Designing a nanobody against an actinomycete nuclear transport factor 2 family protein

Target sequence: MPSNATATGPRVAGTVRPRDVSSLPRARPARWTGCMTDQISREDRRVAESDIARLVHTYCHRLDAGDFDAVAAMFEHATWQLSSEIVTTGSAEKTAVLQEAMMLHDGKPGTRHMVSNLVVDVAGDGQTARSLSYVLTSQVAPGFPLQLISQARYEDTFSNRNGQWRFASRVVHSDGVGDMSHHQKGAAG

Starting nanobody (the binder), numbered sequentially along the chain: QVQLQESGGGSVQAGGSLRLSCVASGSISSIKLMDWYRQAPGKQRELVAGISSRGITYYGDFVKGRFTISRDNAKNTVYLQMDSLKPEDTAVYYCAAINFPNIEVAIAYWGHGTQVTVSS

Modelled complex:
Amino acid sequence: MPSNATATGPRVAGTVRPRDVSSLPRARPARWTGCMTDQISREDRRVAESDIARLVHTYCHRLDAGDFDAVAAMFEHATWQLSSEIVTTGSAEKTAVLQEAMMLHDGKPGTRHMVSNLVVDVAGDGQTARSLSYVLTSQVAPGFPLQLISQARYEDTFSNRNGQWRFASRVVHSDGVGDMSHHQKGAAG
Amino acid sequence: QVQLQESGGGSVQAGGSLRLSCVASGSISSIKLMDWYRQAPGKQRELVAGISSRGITYYGDFVKGRFTISRDNAKNTVYLQMDSLKPEDTAVYYCAAINFPNIEVAIAYWGHGTQVTVSS
Repeated sequence: MPSNATATGPRVAGTVRPRDVSSLPRARPARWTGCMTDQISREDRRVAESDIARLVHTYCHRLDAGDFDAVAAMFEHATWQLSSEIVTTGSAEKTAVLQEAMMLHDGKPGTRHMVSNLVVDVAGDGQTARSLSYVLTSQVAPGFPLQLISQARYEDTFSNRNGQWRFASRVVHSDGVGDMSHHQKGAAG
Repeated sequence: QVQLQESGGGSVQAGGSLRLSCVASGSISSIKLMDWYRQAPGKQRELVAGISSRGITYYGDFVKGRFTISRDNAKNTVYLQMDSLKPEDTAVYYCAAINFPNIEVAIAYWGHGTQVTVSS
């Protein structure tokens, strides 16, 4: 989540300074010298890719915090396809889905959704984008030792509103599950 | 698994009311959401209303306060009270029971549908 998430995140080998993404400069002018109206610059494309990656990762932080209203807000203007026949459209519906689908242990699901292999493709005009990613979910909970419980892929689209990216759609492709008994209500059967 | 039976459909004039019922049977303890969807000829199926096992209700934008979803747990029945009906509400209405065997992925069990026809 949020601008208050100050990451003392993973370090690469060497002398890399800790990052503070909240202070990164943006709003650079286009640097194209050719006659290409409506196309974003390579620099603006890179910024868009970074902003989109932040959205995908912020979702995971909010979900794993059990902050389901905050997750639903990220998808306020988006469709969230739960199956070939079930697509959510409203924020109250999305919150209801999350509250019913996930168990909380002292207010937290005990999960870590770990996104990897994120590929982001921004359209040439900078107005839409798509991404594909893997997600592995681990869980630790009372009486439930650390283990992987889910493997899936996210297929996401995004729209640009006045320089601000937001989700437009999500399709989750489940590859398989492990022991879901401490995460999914009613899975203990 | 889960079996769903809708009833209460029929024909009414614009401005009228109908009450749809959906009775669930089988392995109903696993059901997390009970939804009503509708599908008119040539259109995609769309959410009308839903209710969670915790009682959270939600509605499609077109409903605009005209419909009310409720449930009776003793009868394993979900109701859709449809007031101020319009010809645009004409569709087959389907009950769906929804479970989540996976994070963020749903399985839906569907009823056979009940026809609602609203004449002008």

All structures here were modelled, and every effect on binding was judged from a computed assessment of the interface rather than measured.

1. L33D/Y58V/I103L/E104S was computed to be strongly unfavorable against the starting design, the first template. Binder L33 had touched target E100, Y58 had covered target helix residues A92, E93 and A96, and in CDR3, I103 had contacted target H113 and I149 while E104 hydrogen-bonded to Y59 and Y154. The variant had no reliable pose, and no single replacement could be blamed.

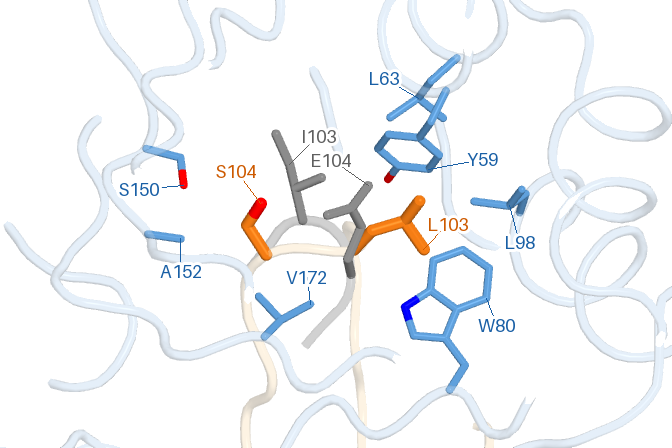
I103L and E104S near target Y59, W80 and V172, with old side chains gray, new ones orange and target residues blue. The close-ups each come from a single predicted structure, whose polar contacts are dashed; the text counts only contacts that most of the models share.

2. S52R, in CDR2, brought a large predicted loss. The serine had hydrogen-bonded to target E100 and packed against it. Arginine might seem a natural partner for glutamate, but no convincing complex emerged, perhaps because the long side chain lacked room.

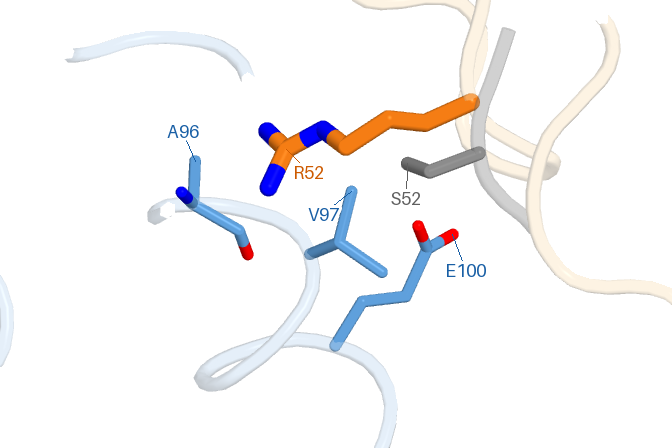
S52R beside target A96, V97 and E100.

3. L33P/F100L/N102F was far inferior by the score. Binder F100 had rested on target V97, E100 and A101, while N102 had hydrogen-bonded to target S150 and S174. Losing the ring, losing those bonds or constraining CDR1 with proline could each have mattered, but the uncertain pose left this open.

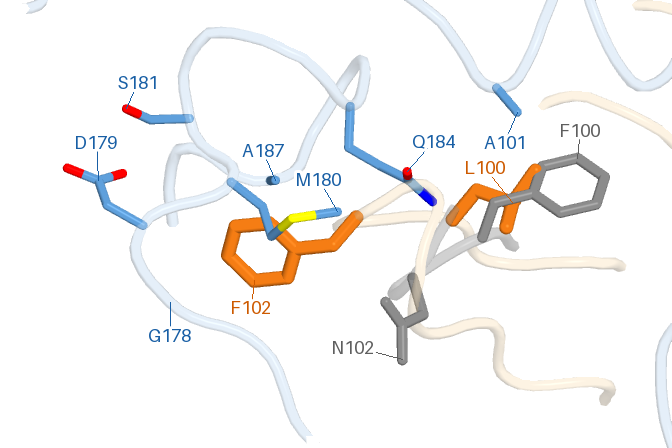
N102F and F100L, superposed on the template's pose, near target A101, M180 and Q184.

4. For I28T/N102T/E104Y the predicted effect was positive, and all three entered the template. Binder residue 28 made no steady contact either way, and T102 only grazed the target, giving up the asparagine's hydrogen bonds. Y104 kept the bond to target Y59, lost that to Y154, and packed against W80, R170 and V172. Binder I103 also traded target T137, I149 and M180 for M102, so the credit could not yet be divided.

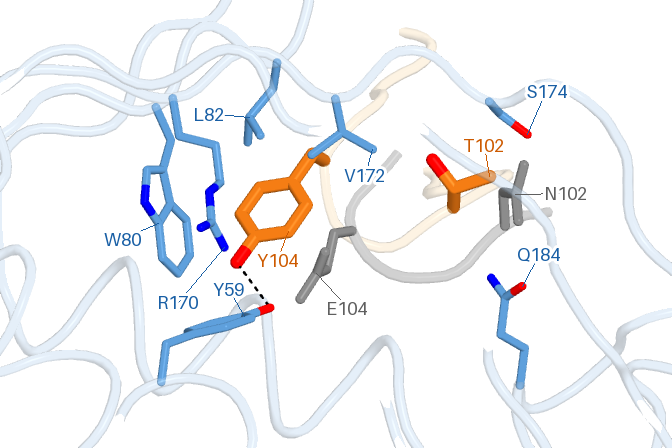
E104Y and N102T among target Y59, W80, R170 and S174.

5. The reversion Y104E was predicted to be deleterious. Glutamate still bonded to target Y59 and touched V172, but lost the ring's contacts with W80 and R170. This suggested that tyrosine had contributed to the previous gain, possibly through its broader nonpolar surface. The template kept Y104.

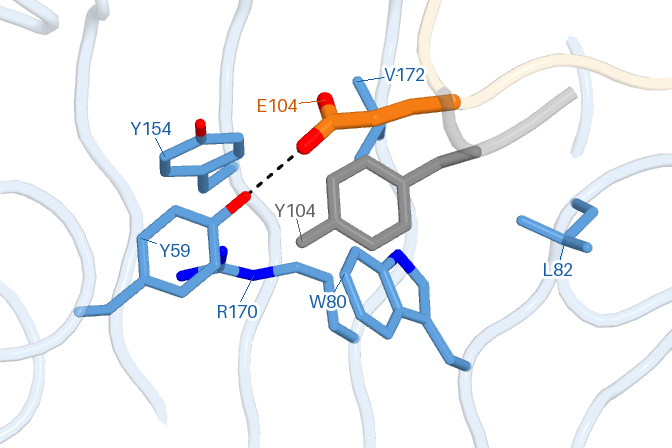
Y104E near target Y59, W80, R170 and V172.

6. Y104I was predicted to be neutral, and the template stayed. Isoleucine gave up the tyrosine's contacts and lay against target S174, while the backbone of binder T102 gained a hydrogen bond to target Q184. Neither the ring nor its bond to Y59 therefore seemed indispensable, and the contacts did not fully explain the tie.

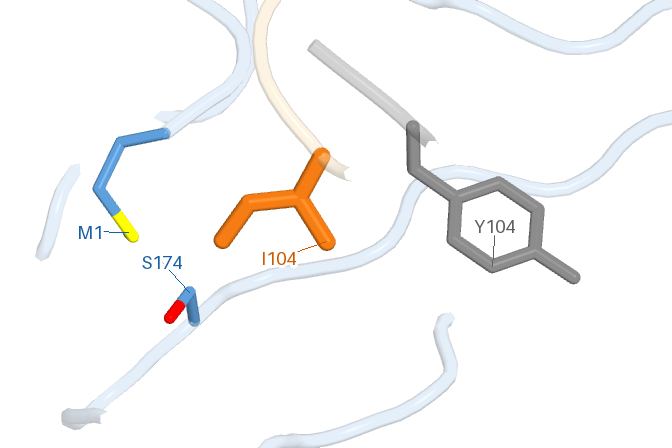
Y104I with target M1 and S174, the old binder superposed on the new pose.

7. I98W was computed to be highly unfavorable. At the base of CDR3, binder I98 had packed on target I86, as had binder Y37, A108 and W110. The variant could not be placed reliably, and tryptophan may have overfilled this hydrophobic cluster.

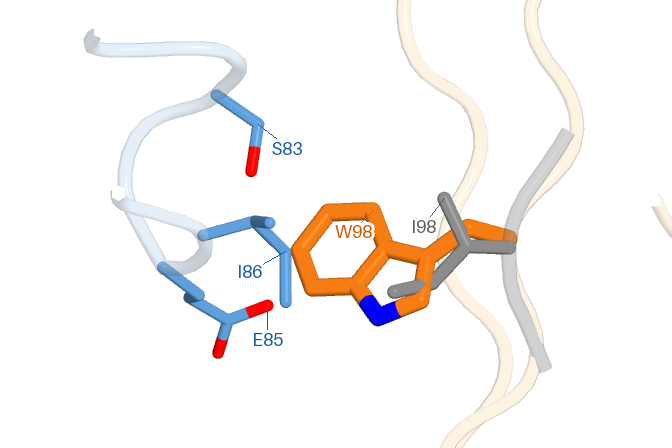
I98W, superposed on the template's pose, beside target S83, E85 and I86.

8. With S52E the predicted effect was strongly negative, again without a dependable pose. An acid now stood where serine had bonded to target E100, inviting repulsion. Since arginine had also fared poorly here, size was the simpler shared explanation.

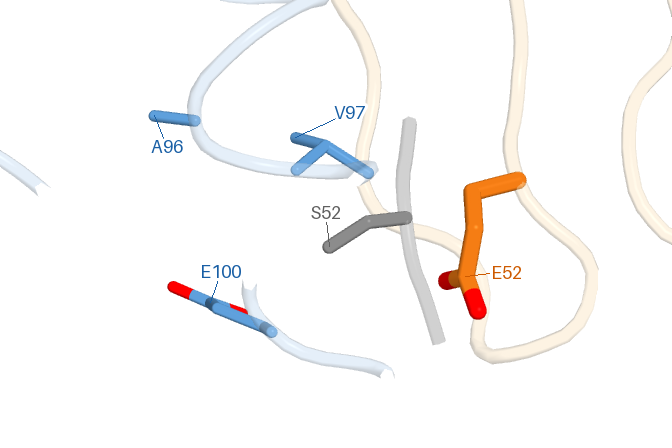
S52E next to target A96, V97 and E100.

9. L33F was probably inferior by the score. The CDR1 leucine had only brushed target A96, V97 and E100, whereas phenylalanine packed on K94 and V97 with the binder in a different pose. The ring may have been hard to accommodate in the original arrangement. L33 was retained.

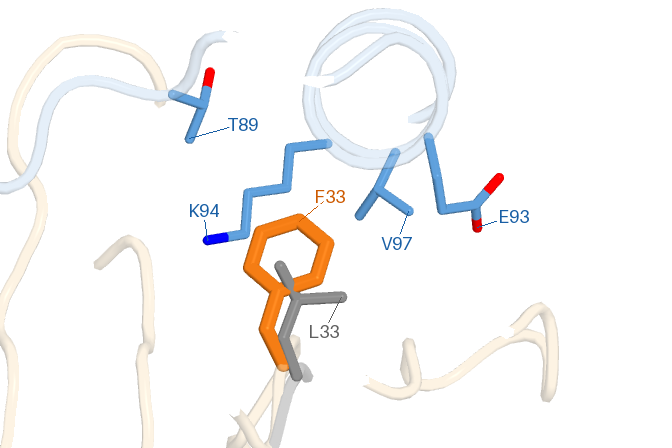
L33F near target E93, K94 and V97, the old binder superposed on the new pose.

10. L33H/T57A/T102I gave a large predicted loss and no trustworthy pose. All three original residues had made only glancing contact: L33 with target A96, V97 and E100, T57 with A92, and T102 with S174 and Q184. Those contacts did not explain the loss, a reminder that lightly engaged positions are not necessarily free to vary.

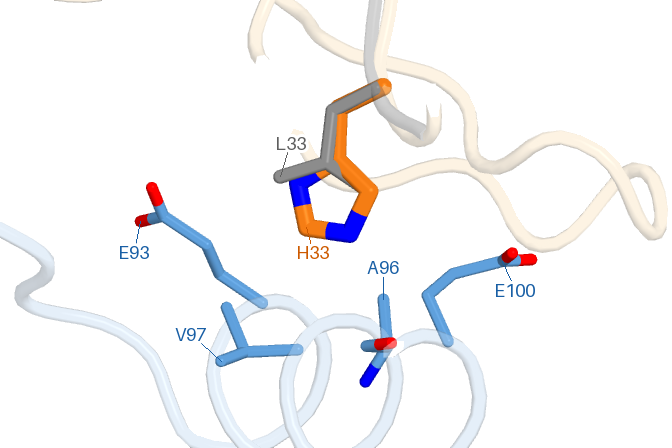
L33H, superposed on the template's pose, near target A96, V97 and E100.

11. P101L was predicted to be beneficial and joined the template. Both side chains merely skimmed target Q184, so direct contact offered no explanation. Removing proline's backbone constraint may have let CDR3 settle more comfortably.

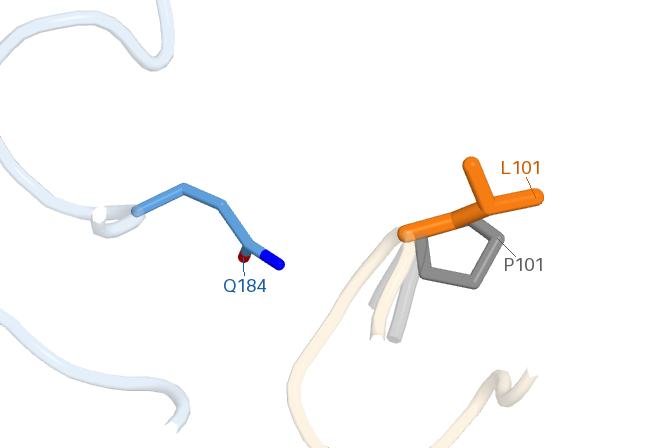
P101L beside target Q184.

12. S53R/I103L/Y104E/A106L was superior by the score and became the template. Binder R53 kept only the backbone hydrogen bond to target E100. L103 left target M102 for a hydrophobic pocket of L63, W80, L98 and A101, while E104 exchanged the tyrosine's bond to target Y59 for bonds to H113 and Y154. L106 lost a backbone bond to target L82 but extended its packing to S83 and I86. Binder F100 and T102 also gained contacts. Y104E alone had been a predicted loss in round 5, so its value appeared to depend on its neighbors, although no replacement here was isolated.

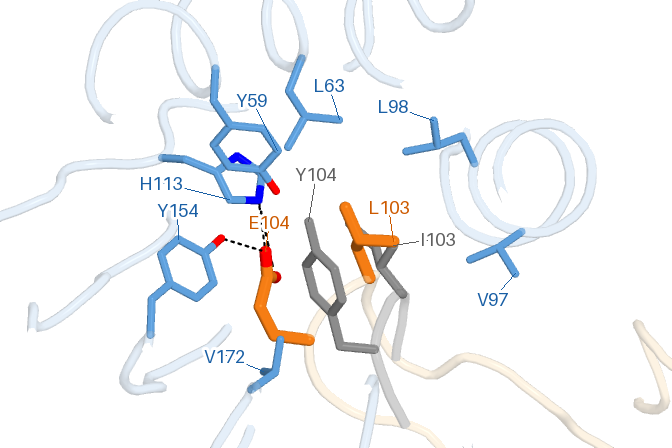
Y104E and I103L among target L63, L98, H113 and Y154.

13. Y58L/F100Y/L101I/T102F was predicted to be severely deleterious, leaving no credible pose. Binder Y58 had covered target A92, E93 and A96, F100 had packed on L82, V97 and A101, and T102 on S150, M180 and H183, while L101 made only light contact. A hydroxyl in nonpolar surroundings at 100 or a bulky ring at 102 might have disturbed the fit, but the four effects were inseparable.

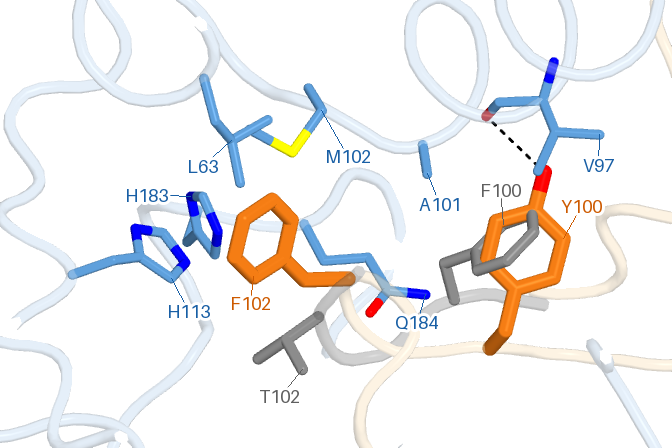
T102F and F100Y near target V97, A101, H183 and Q184.

14. L106Y was far inferior by the score, although it formed hydrogen bonds to the backbone of target L82 and S83. It lost leucine's packing on target I86, and binder T102 and E104 lost their links to target S150 and H113, respectively. The larger ring seemingly unsettled the loop, at a cost the new bonds did not repay.

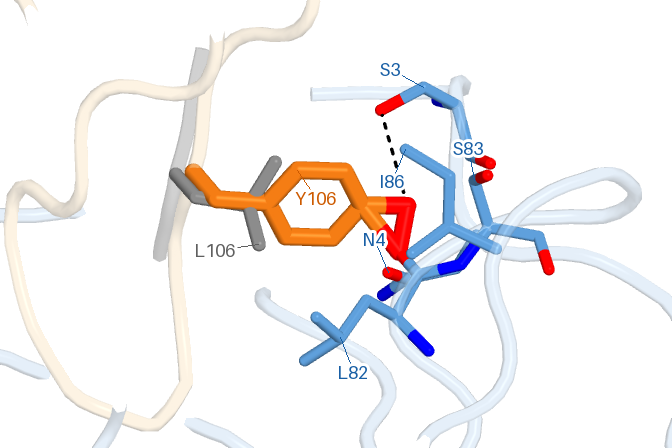
L106Y beside target L82, S83 and I86.

15. T57R/L101Y/T102I/A108Y produced a large predicted loss, and the pose was unresolved. Binder T57 and L101 had hardly met the target, whereas T102 had packed on target S150, M180 and H183, and A108 on I86. Every replacement added bulk, so crowding was plausible, though its source could not be identified.

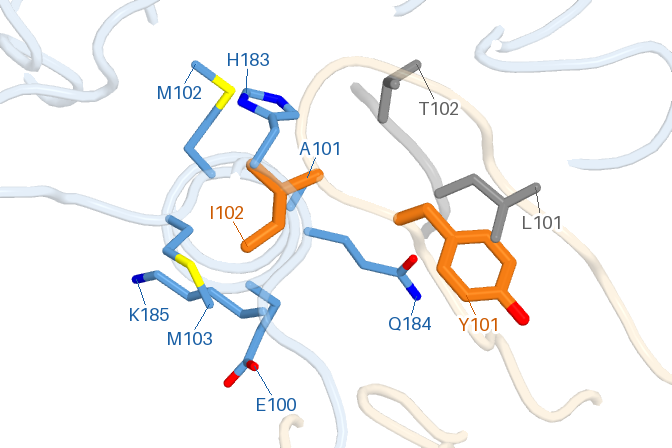
T102I and L101Y, superposed on the template's pose, near target A101, H183 and Q184.

The best design was the template from round 12, carrying I28T/S53R/P101L/N102T/I103L/A106L, with E104 restored. It was far superior to the start by the score, and its interface was modelled with confidence.

Final sequence: QVQLQESGGGSVQAGGSLRLSCVASGSTSSIKLMDWYRQAPGKQRELVAGISRRGITYYGDFVKGRFTISRDNAKNTVYLQMDSLKPEDTAVYYCAAINFLTLEVLIAYWGHGTQVTVSS

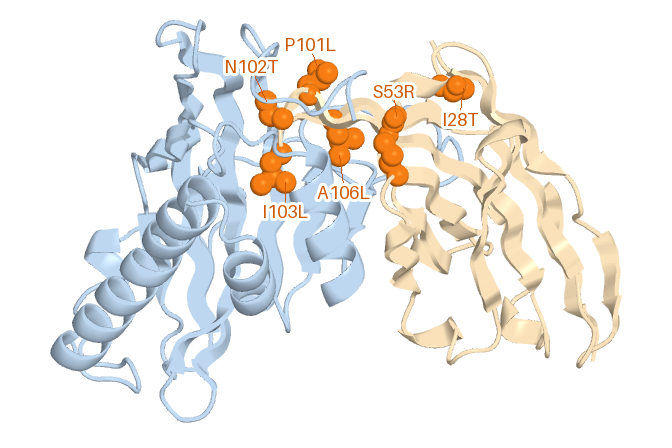
The final complex, with the target pale blue, the binder pale orange and side chains that differ from the start as orange spheres.

The predictions favor a binder whose CDR3 carries much of the interface: F100 against target V97 and A101, L103 in the pocket of target L63, W80 and L98, and a modest side chain such as threonine at 102. Leucine was preferred to proline at 101. Position 104 depended on context, with tyrosine or isoleucine suiting the intermediate loop and glutamate, bonded to target H113 and Y154, suiting the final one. Around target I86, the models favor compact nonpolar residues at binder 98, 106 and 108, flanked by framework Y37 and W110. Along the target helix, they support a small S52, backbone hydrogen bonds from binder 53 and 54 to target E100, and packing by I56 and Y58.

The predictions argue most clearly against long charged side chains at binder 52, tryptophan at 98 and tyrosine at 106, and more tentatively against phenylalanine at 33. Warnings about other positions rest on combined replacements and are less certain.